# Mutating a nanobody against a Paramecium UBA domain-containing protein

The target is the nascent polypeptide-associated complex subunit alpha-like UBA domain-containing protein of Paramecium.

Target sequence, possibly a single domain: MNQKIVMRNEDREVEGHATEQPVEIQQDTIKLNEAHIDLIVKEFDVDRFQATRWLKKNEGDLQKTIKWVINN

Starting nanobody, numbered sequentially along the chain: EVQLVESGGGLVQPGGSLTLSCAASGFEFILYIMAWYRQAPGKKRELVAGIIFRATTEYADSVKGRFTISRDNAKNSVYLQMNSLRAEDTAVYYCAAAGITRGTFSGPPDYWGQGTLVTVSS

Co-folded model of the target and the binder:
């Protein structure tokens, strides 16, 4: 159940110059950016479950999540 | 006002070492990816090294194993340790910052310092 929450993106790079895979918000739920999850896992030394919980708590917003984590 | 102030540049012999420092102010430092770029005469400005929050780093192939980027989030500072310097490392070195939501070092930074000159010459 929880694994599907983080896996909904099709990750496709364009011609190798720039990669723009914006976060898509599906209706009333927050579609999480895999790169943001990976960043939190690596930078804050937590597993993907915890990183996902933190992002969902903060509306999928990476800056808000980082500020929240540092203040708690 | 955002400020990025580089220091530590100078003249050094090949094989020598220098440490560059960049003091940042005017923005929430922890929410920014920090990087060093350089521009040699007649060349495009290129990424030398980047660091996200504390752990994820990236280096240009030409400097791997010789240069080390680090940051001190408590001092709002980023550093570039340059070892085994070569003549081709001669350039103006720029401190740069980009919003952390970018997640990568691709594309132009949001803020630049004024640069510090590094000259490697015998």
């Amino acid at each position: 159940m929880n694994q599907k929450i983080v896996m909904r993106n099709e990750d496709r790079e364009v011609e190798g110059h720039a990669t723009e895979q914006p976060v898509e918000i599906q209706q009333d739920t927050i579609k999480l950016n895999e790169a943001h999850i990976d960043l939190i896992v690596k930078e804050f030394d937590v597993d993907r479950f915890q990183a996902t919980r933190w992002l969902k708590k903060n509306e999928g917003d990476l800056q808000k999540t980082i500020k929240w984590v540092i203040n708690n | 006002e955002v400020q990025l102030v580089e220091s530590g540049g100078g003249l050094v012999q090949p094989g020598g070492s220098l440490t560059l420092s960049c003091a940042a102010s005017g923005f929430e430092f922890i929410l920014y990816i920090m990087a060093w770029y350089r521009q040699a005469p007649g060349k495009k400005r290129e990424l030398v090294a980047g660091i996200i929050f504390r752990a994820t780093t990236e280096y240009a192939d030409s400097v791997k194993g010789r240069f080390t980027i680090s940051r001190d989030n408590a001092k709002n500072s980023v550093y570039l340790q340059m070892n085994s310097l070569r003549a081709e490392d001669t350039a103006v070195y720029y401190c740069a910052a980009a919003g952390i939501t970018r997640g990568t070092f691709s594309g132009p930074p949001d803020y630049w310092g004024q640069g510090t000159l590094v000259t490697v010459s015998s």

All structures and binding effects here are computed predictions, and experiments might show something different.

## Step 1: R54P

R54P, in the binder's CDR2, reduces predicted binding relative to the starting design, which is the incumbent, or best design so far. R54 hydrogen bonds through its backbone to target E43 and also bonds to that residue's backbone. The variant has no reliable modelled placement. Proline lacks an amide hydrogen and restricts the chain, so it plausibly disrupts this bonding. The mutation is dropped.

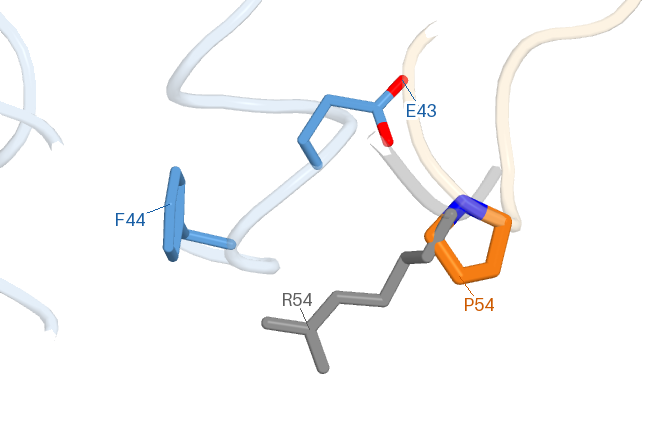
R54P overlaid on the incumbent's pose near target E43 and F44, with the old side chain gray, the new one orange and target residues blue. These views use one predicted model apiece and draw its polar contacts as dashes; the text counts only contacts that most of the models share.

## Step 2: R54K

R54K leaves the binder's predicted hold on the target about as it was. Lysine keeps the bond from its own backbone to target E43 but loses the one to the target's backbone, which suggests that the latter contributes little. The incumbent stays.

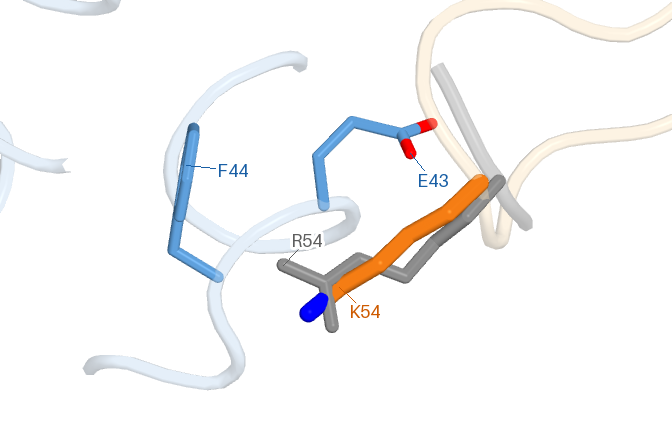
R54K beside target E43 and F44.

## Step 3: E28D, I52L, F53P and T56R

Built from the incumbent, the variant with E28D, I52L, F53P and T56R is predicted to be the weaker binder. In the incumbent, E28 forms a salt bridge with target K67, I52 rests on target L39 and E43, F53 covers target E43, F44 and I70, and T56 hydrogen bonds to target E43. The new contacts are uncertain. Proline may distort CDR2, but no single mutation can be blamed, and all four are discarded.

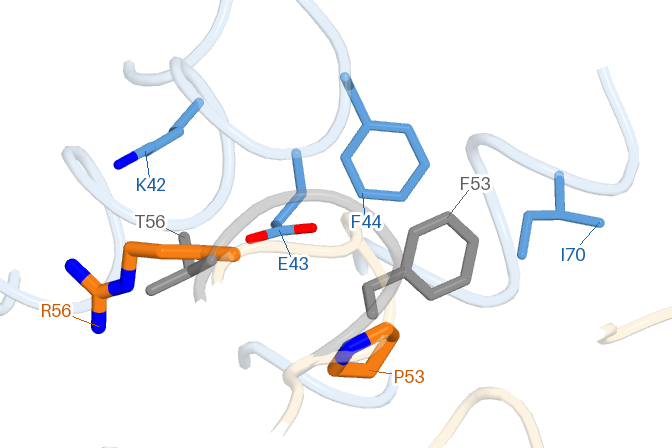
F53P and T56R overlaid on the incumbent's pose, with target K42, E43, F44 and I70.

## Step 4: T56R and I100L

With T56R and I100L, binding is expected to be poorer. Binder T56 lies against target K42 while bonding to E43, and binder I100, in CDR3, touches target I66. The variant cannot be placed with confidence. A long, positive arginine may sit badly beside the target lysine, or leucine's different branching may spoil a hydrophobic fit. Neither is kept.

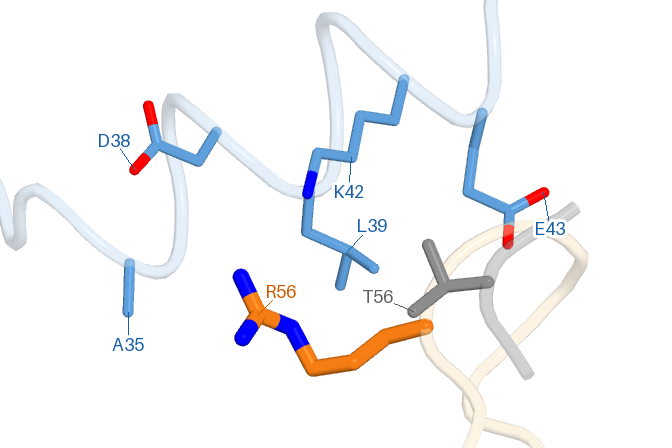
T56R among target A35, D38, L39, K42 and E43.

## Step 5: E28A

The predicted effect of E28A is to reduce binding. E28, in CDR1, both lies against target K67 and pairs with its positive charge. The variant's position is uncertain, but a short, neutral alanine cannot make a salt bridge, a likely reason for the loss. E28 stays.

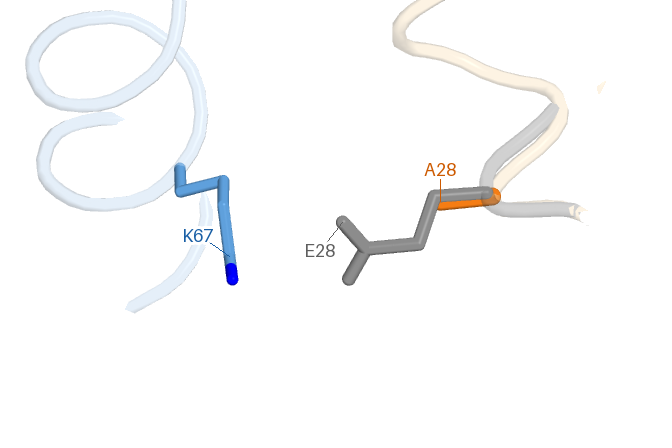
E28A overlaid on the incumbent's pose beside target K67.

## Step 6: I100Y and T101M

I100Y and T101M leave the modelled hold looser than the incumbent's. In CDR3, I100 meets target I66, while T101 touches target Q63 and bonds through its backbone to target H36. No dependable arrangement emerges for the variant. Both replacements are larger and may crowd the target helices, though their effects cannot be separated. Both are dropped.

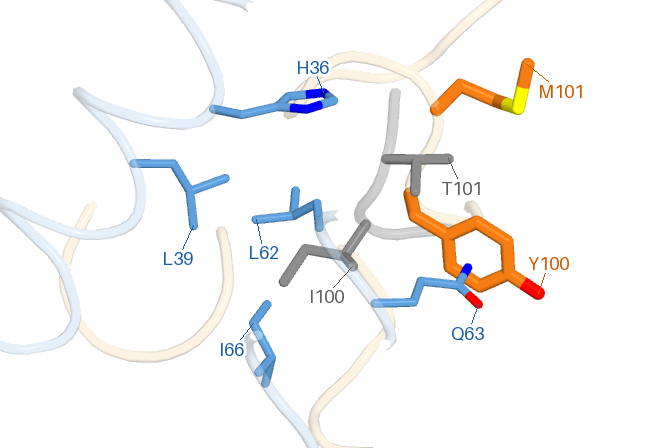
I100Y and T101M overlaid on the incumbent's pose, with target H36, L39, L62, Q63 and I66.

## Step 7: T101P

Compared with the incumbent, the T101P variant is the weaker binder in the prediction. Whether the threonine's contacts with target H36 and Q63 survive is unclear, because the new complex is poorly defined. Proline may force an unsuitable backbone shape on CDR3. T101 is retained.

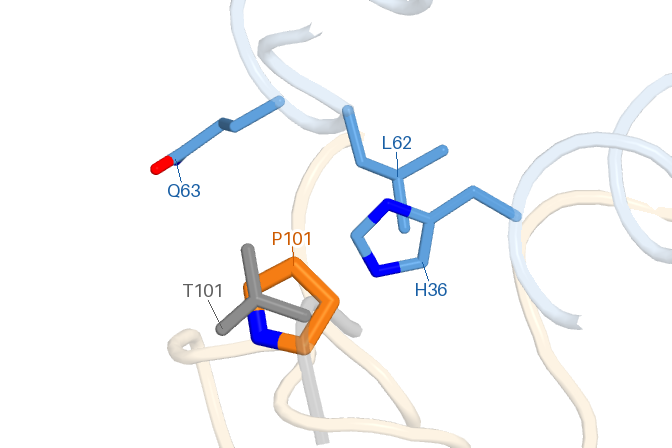
T101P near target H36, L62 and Q63.

## Step 8: T56D

If T56D is made, binding is predicted to be poorer. T56 hydrogen bonds to target E43 through both backbone and side chain, whereas the variant yields no trustworthy contacts. Aspartate replaces a hydroxyl donor with a negative charge, which probably repels the glutamate. The starting design remains the incumbent.

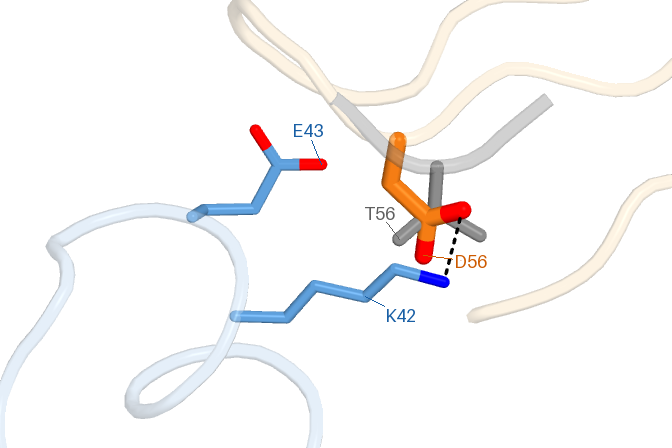
T56D beside target K42 and E43.

## Step 9: F53I

F53I boosts predicted binding. The phenylalanine in CDR2 lies against target E43, F44 and I70. Isoleucine keeps the first two contacts, trades I70 for I66 and adds a backbone hydrogen bond to E43. Binder R54 also comes to rest on target F44. The smaller hydrophobic side chain may let the loop settle more closely against the target helices. This variant becomes the incumbent.

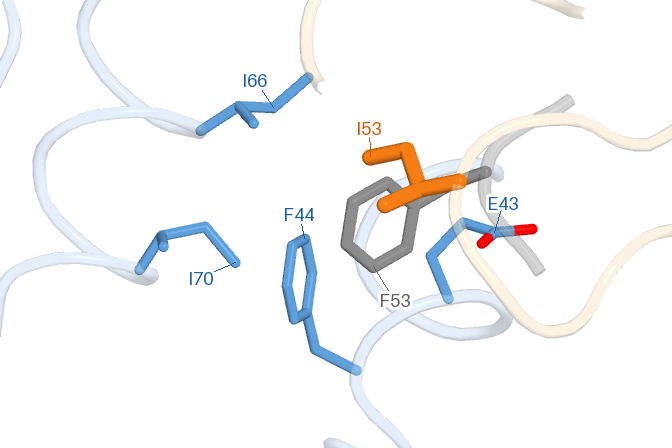
F53I with target E43, F44, I66 and I70.

## Step 10: E28D, I53F, T56G and G103N

Together, E28D, I53F, T56G and G103N loosen the predicted hold. They shorten the acid paired with target K67, undo the previous step, remove the hydroxyl bonded to target E43 and add a polar side chain where glycine only grazes target L39. The resulting contacts are unresolved. The reversal at position 53 probably contributes, but its share is unknown. None is carried forward.

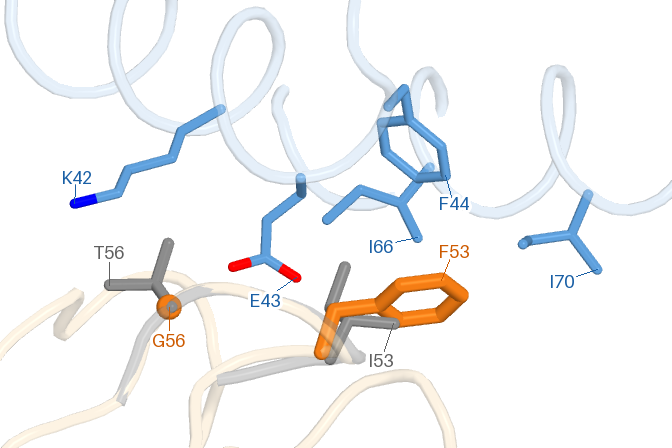
I53F and T56G overlaid on the incumbent's pose, with target K42, E43, F44, I66 and I70.

## Step 11: E28D and R54F

Adding E28D and R54F to the incumbent gives the stronger predicted binder. D28 preserves the salt bridge to target K67, though with less packing. F54 keeps its backbone bond to target E43 and its contact with target F44, and lies against E43 instead of bonding to that residue's backbone. Nearby, binder I53 loses its packing against target F44, as does binder A55 against target E43.

An aromatic ring plausibly suits the hydrophobic target F44, but this step does not separate the two mutations. Both enter the incumbent.

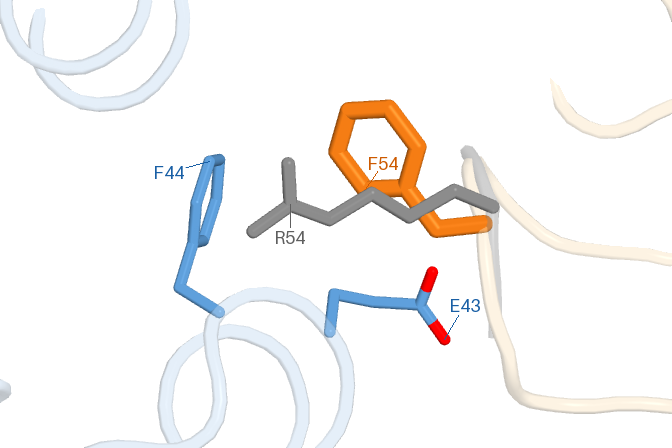
R54F beside target E43 and F44.

## Step 12: G99D

With G99D, binding is expected to be better. The glycine in CDR3 has no lasting contact with the target, whereas aspartate hydrogen bonds to target Q63. A carboxylate is a good acceptor for the glutamine's amide, so this bond is a likely source of the gain. D99 is carried forward.

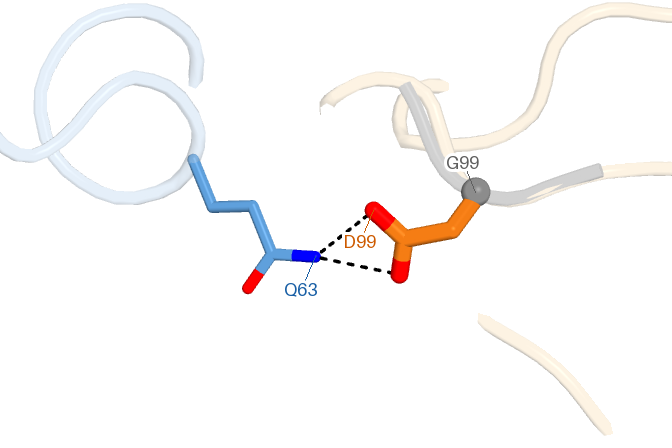
G99D beside target Q63.

## Step 13: I30L, L31M and T101V

I30L, L31M and T101V sharply reduce predicted binding. In CDR1, L30 loses the contact that isoleucine makes with target I70, while M31 still spans target Q63, I66 and K67. In CDR3, V101 keeps the backbone bond to target H36 and the contact with target Q63 but no longer lies against H36.

These conservative changes may cost so much because close packing depends on shape as well as hydrophobicity. Their separate roles are unknown, and all are discarded.

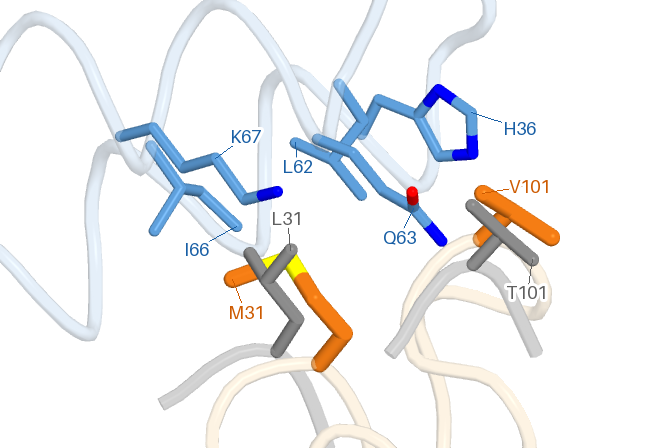
L31M and T101V with target H36, L62, Q63, I66 and K67.

## Step 14: F54V

F54V leaves the computed hold far looser than the incumbent's. Valine retains the backbone bond to target E43 but loses the ring's packing against target E43 and F44. The binder shifts, bringing its T56 against target K42 and breaking the backbone bond from its T101 to target H36. Valine seems too short for a position that accommodates arginine, lysine and phenylalanine. F54 stays.

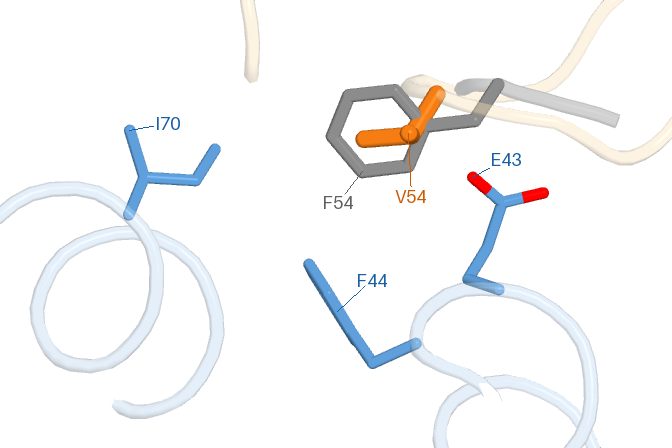
F54V with target E43, F44 and I70.

## Step 15: I52H

The I52H variant is predicted to be a much weaker binder than the incumbent. I52, in CDR2, sits against target L39 and E43, and with histidine there no convincing complex is found. A flat, polar ring probably fits poorly where an aliphatic side chain meets the target leucine. The mutation is rejected.

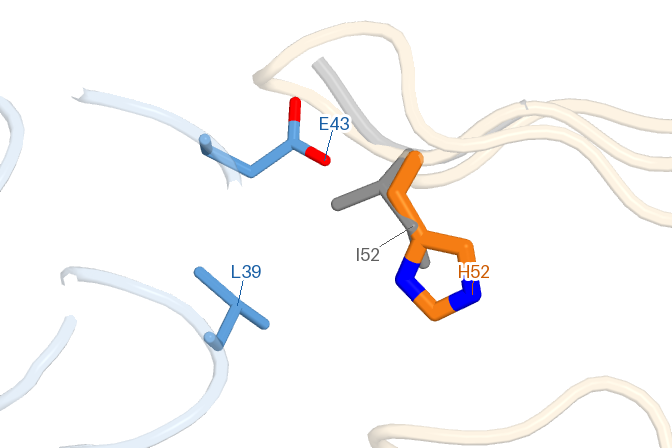
I52H overlaid on the incumbent's pose near target L39 and E43.

## Step 16: I52V, T56S and G103L

If I52V, T56S and G103L are made, predicted binding improves. V52 still touches target L39 and E43, and S56, which retains a hydroxyl, keeps both kinds of hydrogen bond to E43. Where G103 only brushes target L39, L103 rests on target H36, although binder T101 loses its backbone bond to that histidine. The new packing may outweigh the lost bond, but no mutation is tested alone. All three join the incumbent.

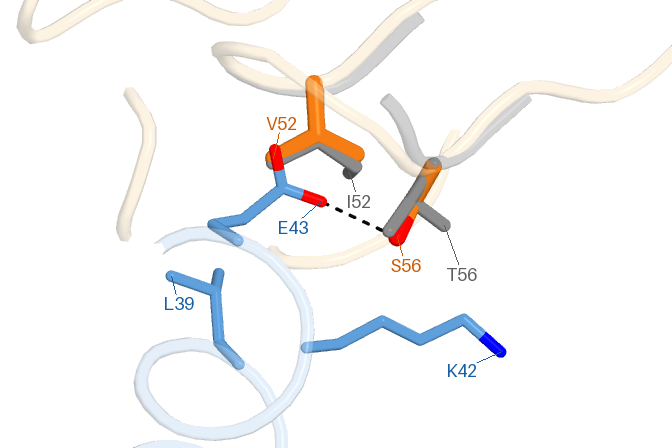
T56S and I52V with target L39, K42 and E43.

## Step 17: A98I, T104S, S106Y and G107A

The combined effect of A98I, T104S, S106Y and G107A is to boost predicted binding. None of these CDR3 positions touches the target consistently, before or after. Elsewhere, binder F54 gains contact with target I70, and binder I100 loses contact with target L62. The contacts do not clearly explain the gain, which may come indirectly from loop shape. All four are kept.

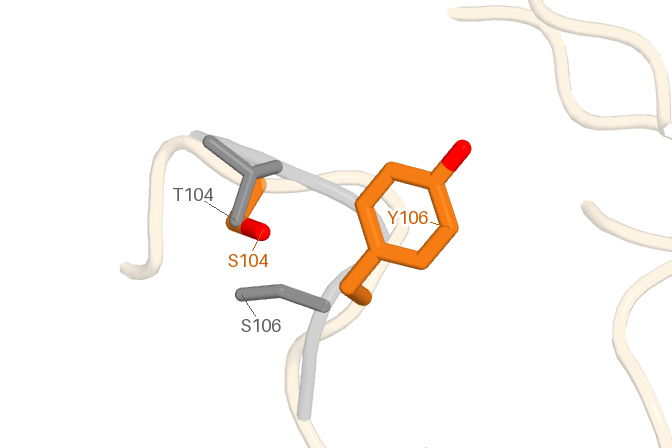
S106Y and T104S, with no target residue near enough to be drawn.

## The resulting design

The incumbent after step 17 is the best design overall and is predicted to bind far better than the starting nanobody. It carries E28D, I52V, F53I, R54F, T56S, A98I, G99D, G103L, T104S, S106Y and G107A.

Final sequence: EVQLVESGGGLVQPGGSLTLSCAASGFDFILYIMAWYRQAPGKKRELVAGIVIFASTEYADSVKGRFTISRDNAKNSVYLQMNSLRAEDTAVYYCAAIDITRLSFYAPPDYWGQGTLVTVSS

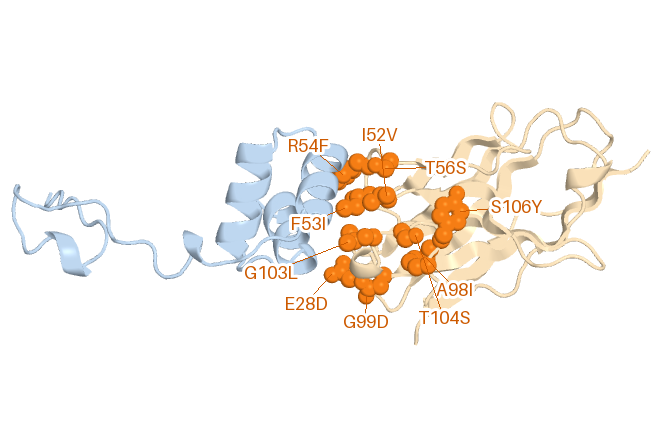
The whole final complex, with the target pale blue, the binder pale orange and side chains that differ from the start as orange spheres.

## What this target wants from a binder

The predictions favor a CDR2 that surrounds target E43 with backbone hydrogen bonds from positions 53 to 56, supported by a serine or threonine hydroxyl at 56. They also favor valine or isoleucine at 52, isoleucine at 53 against target I66, and phenylalanine at 54 against target F44 and I70.

In CDR1, the favored pattern is an acid at 28 for target K67, with I30 on target I70 and L31 across target Q63, I66 and K67. In CDR3, it is aspartate at 99 and threonine at 101 for target Q63, isoleucine at 100 for target L39 and I66, and leucine at 103 for target H36. The evidence for positions 30, 31, 100 and 103 comes only from combined mutations.

The predictions argue against proline at binder positions 54 and 101, and possibly 53. They also disfavor removing the acid at 28, placing histidine at 52, shortening 54 to valine and putting a charge at 56.